The target was an FMN-dependent NADH:quinone oxidoreductase from Actinomycetes. Its site was made up mostly of loops, offering exposed backbone groups alongside proline, leucine and aromatic side chains.

Target sequence: MTGLLHIDSSVRTEGSVSREVTAAFATAWREARPDVGYTYRDLAARPLPHVDGAAVEARQTTDRHRVEQELVAELTAADTVLIGAPMYNFSLPSGLKAWLDWILVPEHFANPETGVGALSDKHFVIVTARGGSYAPGTPRHTDDYQEPYLRFIFERLGVRQTLEFVHTELTLAHTVPHLAQFRDKADESREDAHRTVRKLALA

The starting design was an 80-residue minibinder: MTLNDEELFEVMGQVFKEVYEENKDAGSNPTPDELVEQTVKRGHERLDEMGVNSEEYADQIRQNAEAMADALGDFPPQSQ

Modelled complex:
């Protein structure tokens, strides 16, 4: 079964740019593929438990933790993985980090001795939202600990040519007075993100 | 000529945006401190061109540049 796994991680239920843009992707993707599977996981509304010592010990056995098995199965079944990742403290929401902690087990995805990368055939679309700006040529470019980290993780797992990042930047321009001069740029960034995800969904 | 706080804030907002866009277009990747210094220098130049004695506003020019550069950061978690 092929399908879309759609993950949101923003803690906001209203006014979330990352949720808005992932929804735009999912709508376009599903309209183009009406009979294909769709799985939605909201990491803020239904938080995962943290990986604990018992879960780590279980990785040395054939009886893997229930949460790990469920998340790995969802990911394995999808051909396209859509992840909403707002920038929190220059990095990831804690709920998204918890999801990564459950799935990043070498024996599932990063076993170089078998040559099997379970993620290598998948298209990953990472939709971010940033209150400021982290694009090249901007003052905070080297303070981005979100895209470099996620890129390192997924490229290590074999997702190279099919890993796409879609950024919306300056999302605080309409609410933070010291960013008001960027309101037009923020609107442009948001419009560009919508255009890009709709194009990716139809590819 | 004199400027009130709101007028200075507006001038400095445009100056900061200009410096930010020039660096982005050039791919120069300045640090926040470098952006602040470029903005302060441009701010003084802009006020002098307008007939304002920019040295009378030196602290305010710097304070505005610093606040705008700080606002580009995502700290702490915000509504995204």
């Amino acid at each position: 079964m092929t399908g879309l796994l759609h993950i949101d991680s923003s803690v906001r239920t209203e006014g979330s740019v990352s949720r808005e843009v992932t929804a735009a992707f999912a709508t376009a993707w599903r309209e183009a593929r009406p009979d294909v599977g769709y799985t939605y996981r909201d990491l803020a509304a239904r938080p995962l438990p943290h990986v604990d010592g018992a879960a780590v010990e279980a990785r040395q056995t054939t009886d893997r933790h229930r949460v790990e098995q469920e998340l790995v199965a969802e990911l394995t079944a999808a051909d396209t993985v859509l992840i909403g990742a707002p920038m929190y403290n220059f990095s990831l929401p804690s709920g998204l980090k918890a999801w990564l902690d459950w799935i990043l087990v070498p024996e599932h995805f990063a076993n170089p001795e078998t040559g099997v990368g379970a993620l290598s055939d998948k298209h990953f679309v990472i939709v971010t939202a940033r209150g400021g700006s982290y694009a090249p040529g901007t003052p905070r470019h080297t303070d981005d600990y979100q895209e470099p980290y996620l890129r390192f993780i997924f490229e290590r797992l074999g997702v190279r040519q099919t890993l796409e990042f879609v950024h919306t930047e300056l999302t605080l321009a309409h609410t933070v007075p010291h960013l008001a001069q960027f309101r037009d740029k923020a609107d442009e960034s948001r419009e560009d993100a919508h255009r890009t995800v709709r194009k990716l969904a139809l590819a | 000529m004199t400027l009130n706080d709101e007028e200075l804030f507006e001038v400095m907002g445009q100056v900061f945006k200009e410096v930010y866009e020039e660096n982005k277009d050039a791919g120069s990747n300045p640090t926040p401190d470098e952006l602040v210094e470029q903005t302060v220098k441009r701010g003084h130049e802009r006020l002098d061109e307008m007939g304002v004695n920019s040295e009378e506003y030196a602290d305010q020019i710097r304070q505005n540049a610093e606040a705008m550069a700080d606002a580009l950061g995502d700290f702490p978690p915000q509504s995204q």

All structures and binding outcomes here were computed, and none was measured.

## Mutant 1: Y20F/K24E

Both replacements were in binder helix 1. Y20 hydrogen-bonded to target S133 and lay against T138, P139 and F182, while K24 touched T138 and made a backbone hydrogen bond with G137. Predicted affinity increased, and this mutant became the current lead.

F20 gave up the hydrogen bond but kept the packing and reached target K185. E24 kept the old contacts and formed a salt bridge with K185, which binder E21 lost. Either a less polar ring or a better-placed charge could have helped.

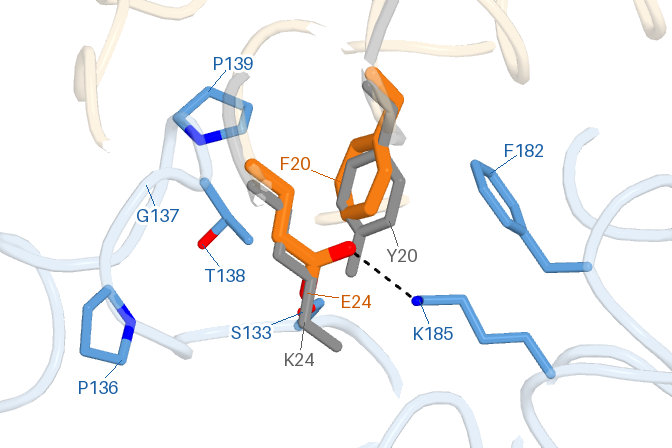
Y20F/K24E near target S133, P139, F182 and K185, with old side chains gray, new ones orange and target residues blue. Dashes in these pictures mark polar contacts in a single prediction; the discussion ignores those that don't recur across predictions.

## Mutant 2: F20H/N29L/P30R

Binder F20 sat against target P139 and F182. In the following loop, N29 hydrogen-bonded to the backbone of target G137, and P30 grazed G137 through P139. Predicted affinity decreased sharply, and no reliable complex emerged. A more polar ring or the loss of the asparagine amide may have hurt, but the replacements were not separated.

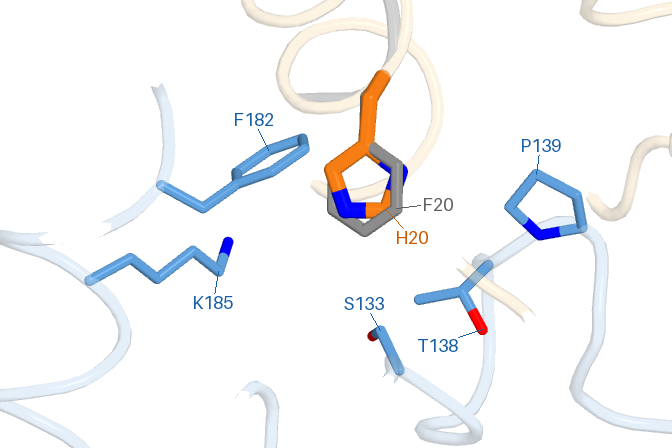
F20H among target S133, T138, P139, F182 and K185.

## Mutant 3: F20L/P32V/Q78F

Along with the F20 ring, this changed binder P32, which rested on target P139 from helix 2, and Q78, a tail residue skimming target L172. The result was a large decrease in predicted affinity. The binder could not be placed with confidence, possibly because leucine filled less space than phenylalanine, though the other replacements may have contributed.

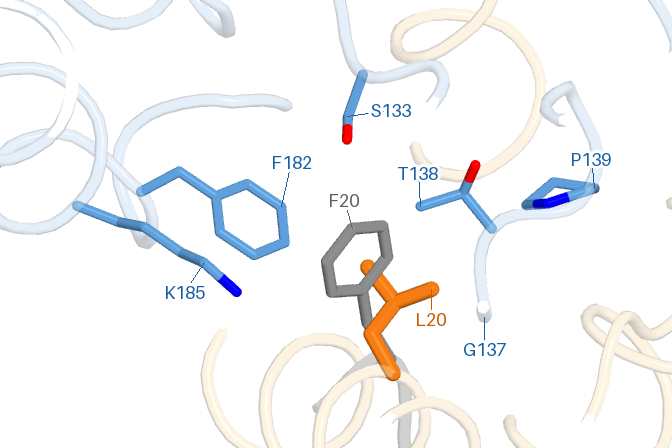
F20L near target T138, P139 and F182.

## Mutant 4: N23D/A69F/A71Y

Binder N23 in helix 1 only brushed target G137. In helix 3, A69 had marginal contact with target R140, and A71 touched L179. Predicted affinity increased, so all three replacements were carried forward.

F69 lay against target P139 and R140, with a backbone hydrogen bond to R140, and Y71 spanned V176, H178 and L179. D23 stayed peripheral. The backbone bond to G137 passed from binder E24 to N29, and binder P32 and A67 lost their packing. The two rings probably covered surface that alanine could not reach, although neither was tested alone.

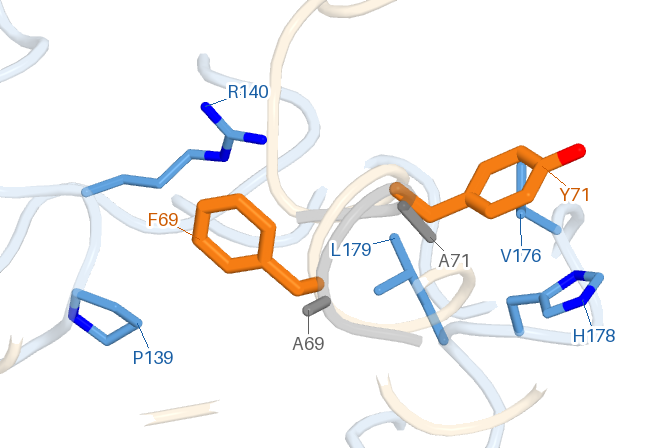
A69F and A71Y with target P139, R140, V176, H178 and L179.

## Mutant 5: L72W

In the current lead, L72 sat just past helix 3 against target R140. With tryptophan there, predicted affinity decreased steeply. No dependable binding arrangement was found, suggesting that the indole was too bulky for the space.

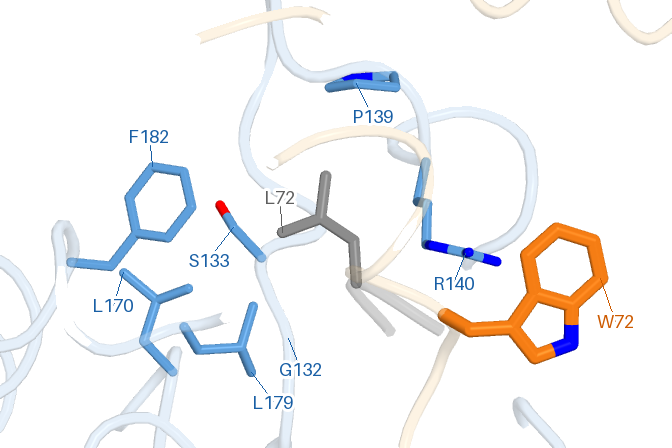
L72W amid target G132, S133, R140 and L179.

## Mutant 6: G73S

The next binder residue, G73, lightly touched target F90, Y134 and R140. Serine increased predicted affinity and joined the current lead.

S73 also made only light contacts, now extending to target G131, G132 and L172. Its neighbor L72, however, gained packing against G132 and L179 and a backbone hydrogen bond to R140. Serine is less flexible than glycine and may have steadied the loop.

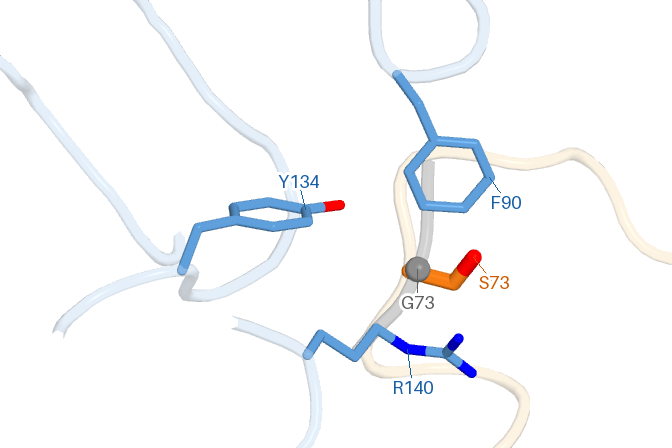
G73S beside target F90, Y134 and R140.

## Mutant 7: Q80R

The binder's last residue, Q80, had no consistent target contact in the current lead. Predicted affinity was essentially unchanged, and glutamine was retained. Arginine found no lasting partner either, as might be expected at a mobile chain end.

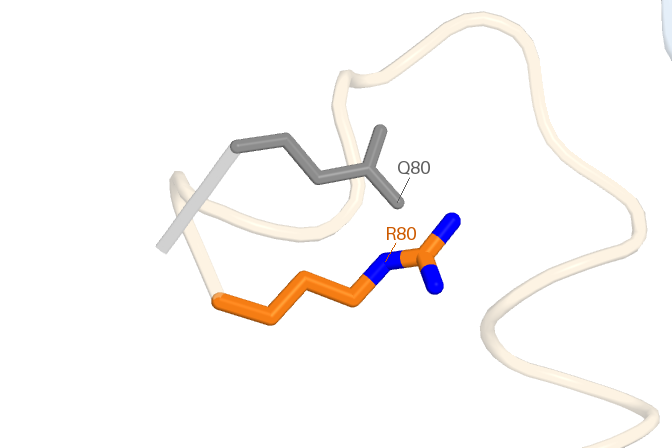
Q80R, with the old binder overlaid on the new pose and no target residue close enough to draw.

## Mutant 8: D74N

Binder loop residue D74 nestled among target M87, F90, R130, G131 and Y134. It hydrogen-bonded to Y134 and the backbone of G131 and G132, while its own backbone bonded to N89 and Y134. Predicted affinity decreased greatly.

N74 merely grazed target L172, and binder N29 and F69 lost backbone hydrogen bonds. Asparagine is about the same size as aspartate, so the pocket likely needed a charged carboxylate, whose oxygens can both accept hydrogen bonds.

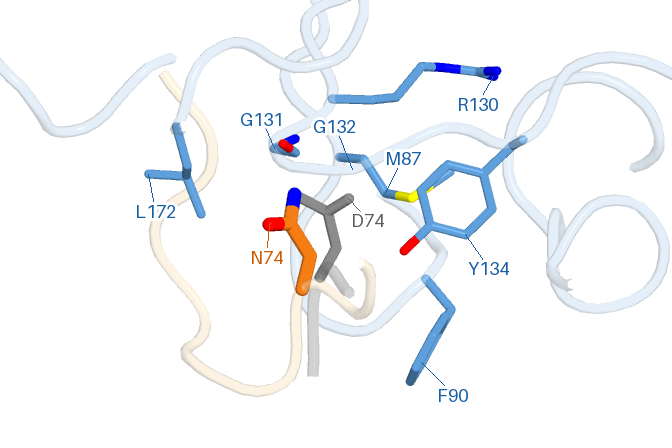
D74N with target M87, G131, G132, Y134 and L172.

## Mutant 9: M1K/F20Y/D23N

This restored two starting residues and changed binder M1, which had no regular target partner. F20 occupied the patch around target P139 and F182, and D23 brushed G137. Predicted affinity decreased, leaving the current lead in place.

Y20 regained its hydrogen bond to target S133, while K1 and N23 added no contacts. Binder E24 and F75 gained contacts, but N29 and P30 lost some with target G137 and P139. The hydroxyl may have shifted that loop, though its effect was not isolated.

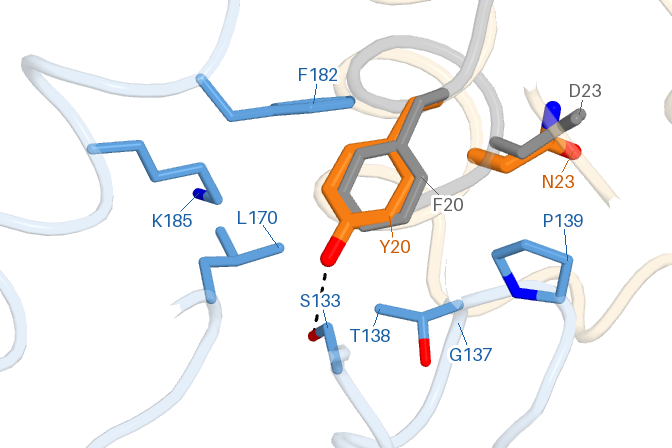
F20Y and D23N near target S133, G137, P139 and F182.

## Mutant 10: D74K

Lysine replaced the binder aspartate that bonded to target G131, G132 and Y134. A large decrease in predicted affinity followed, with no trustworthy model of the complex. A long, positive side chain presumably could not stand in for a compact hydrogen-bond acceptor.

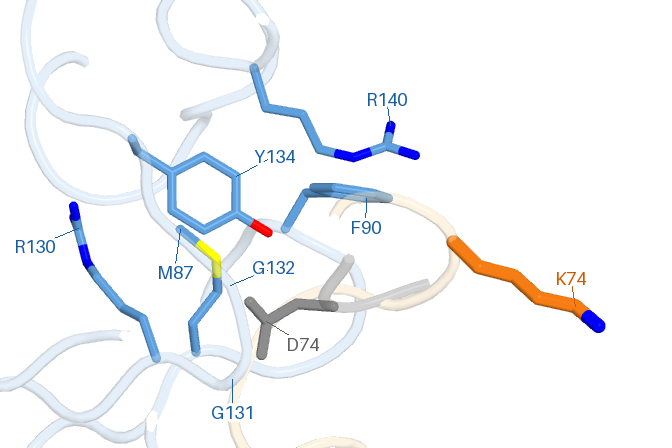
D74K overlaid on the earlier design's pose, near target R130, G131, G132 and Y134.

## Mutant 11: Y71Q/L72I

Binder Y71 covered target V176, H178 and L179, while L72 touched G132 and L179 and bonded to R140 through its backbone. Predicted affinity decreased sharply, and the binder's placement became uncertain. Losing the ring, branching closer to the backbone at position 72, or both could have spoiled the fit.

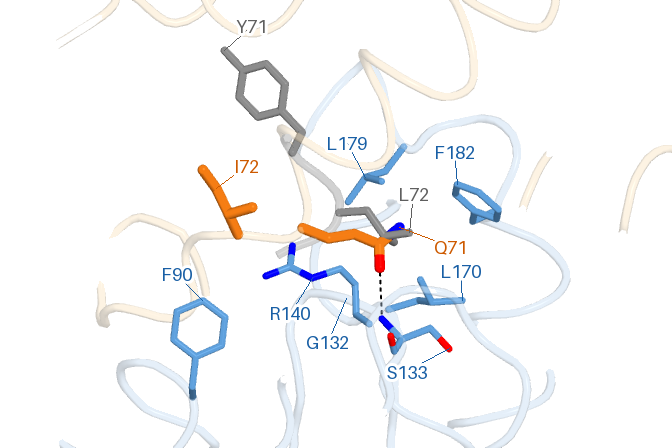
Y71Q/L72I near target G132, R140 and L179.

## Mutant 12: S73M

Binder S73 lay in glancing contact with target residues including F90, Y134 and R140. Methionine greatly decreased predicted affinity and yielded no convincing complex. Since glycine and serine were both accommodated, there was probably room only for a small residue.

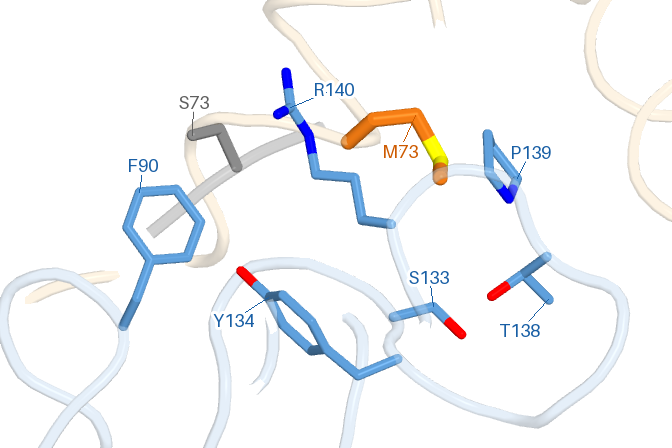
S73M superimposed on the earlier design's pose, with target F90, Y134 and R140.

## Mutant 13: D74I

This put isoleucine in place of binder D74, the hydrogen-bond partner of target G131, G132 and Y134. Predicted affinity decreased steeply, leaving no reliable contacts to inspect. A hydrocarbon side chain cannot form those bonds, so, as with asparagine and lysine, the missing carboxylate was the likely cause.

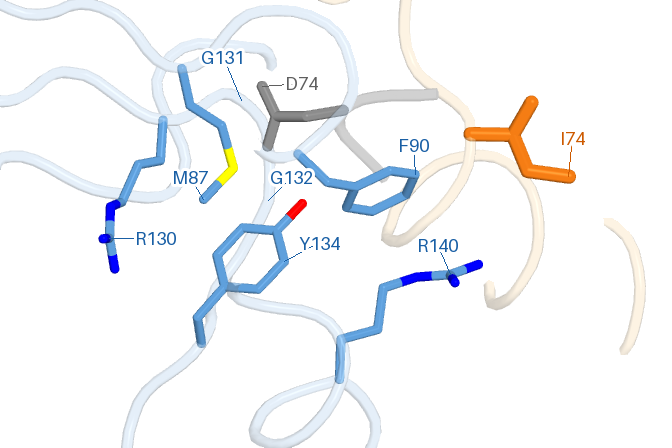
D74I placed on the earlier design's pose, among target M87, F90, G131 and Y134.

## Mutant 14: N29Y

Binder N29 rested on target G137 and bonded to its backbone through both main chain and side chain. Predicted affinity showed a large decrease, and the model settled on no clear binding mode. Tyrosine probably could not reproduce the short amide's bond, which would also fit the leucine in mutant 2.

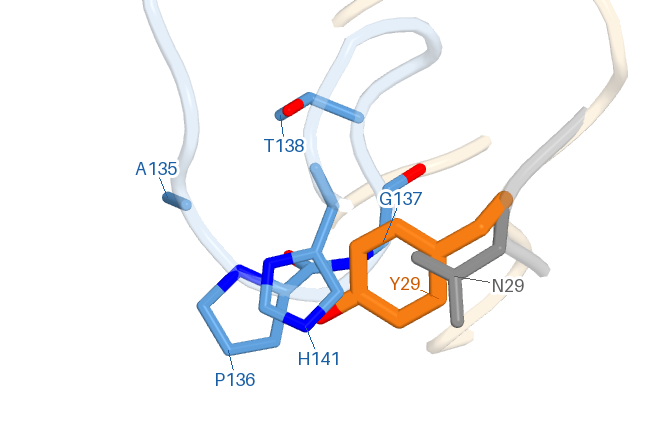
N29Y overlaid on the earlier design's pose, beside target P136, G137 and T138.

## Mutant 15: L35Y

In binder helix 2, L35 lay against target P139. Predicted affinity increased, making this mutant the current lead. Y35 touched the same proline, so the contacts alone did not explain the gain. Aromatic rings often pair well with proline, which is one possible reason.

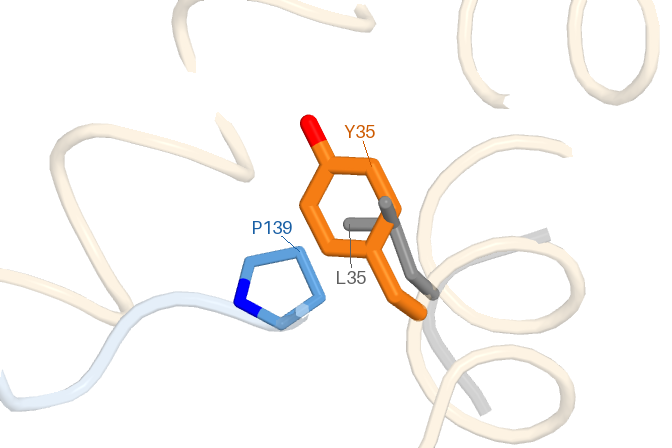
L35Y next to target P139.

## Mutant 16: F9E/F20L

In binder helix 1, F9 leaned on target P177 and H178, while F20 contacted S133, T138, P139, F182 and K185. Together the replacements decreased predicted affinity greatly.

E9 scarcely reached H178, and L20 lost S133 and K185. Despite some new contacts elsewhere, binder N29 and P30 also lost contacts with target G137 and P139. Reduced aromatic packing was the likely cause, with each replacement's share unknown.

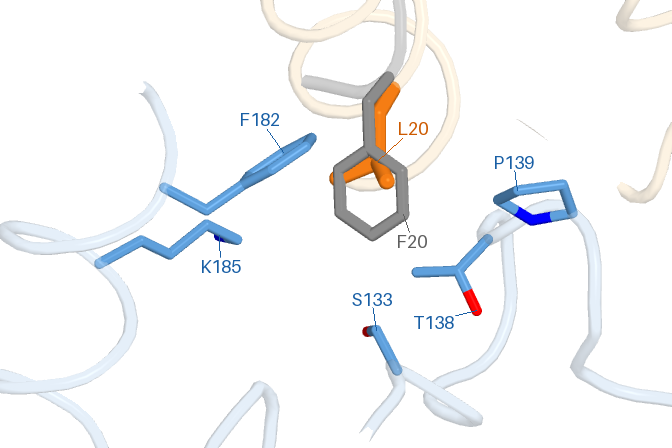
F20L with target S133, T138, P139, F182 and K185.

## What the predictions favored

The best design was mutant 15, carrying Y20F/N23D/K24E/L35Y/A69F/A71Y/G73S. It had a confidently modelled interface and a large increase in predicted affinity over the start.

Final sequence: MTLNDEELFEVMGQVFKEVFEEDEDAGSNPTPDEYVEQTVKRGHERLDEMGVNSEEYADQIRQNAEAMFDYLSDFPPQSQ

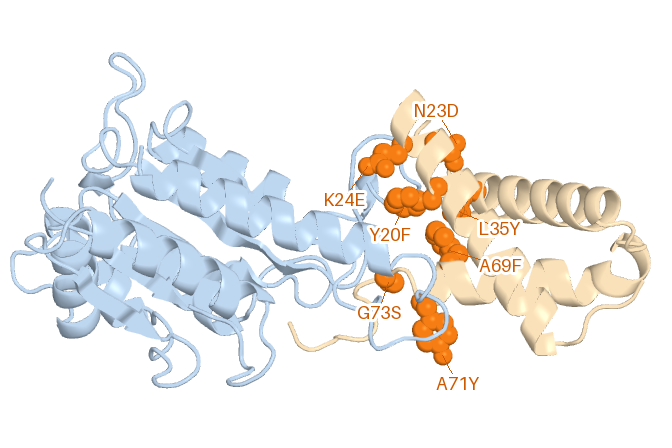
The final complex, with the target pale blue, the binder pale orange and side chains that differ from the start as orange spheres.

The clearest predicted preference was for aspartate at binder position 74, bonding to target G131, G132 and Y134. Leading into it, the predictions favored leucine at 72 and a small serine at 73. Asparagine at 29 provided another polar attachment, to target G137.

Around these, the favored design used aromatic side chains: F20, Y35 and F69 around target P139, and F9 and Y71 along target V176 through L179. Of those rings, only Y35 was tested alone. Binder E24 supplied a negative charge opposite target K185.

The predictions argued against replacing D74 or adding bulk at binder positions 29, 72 or 73. Mutants that removed rings at 9, 20 or 71, or put a more polar ring at 20, also fared worse, though always alongside other replacements.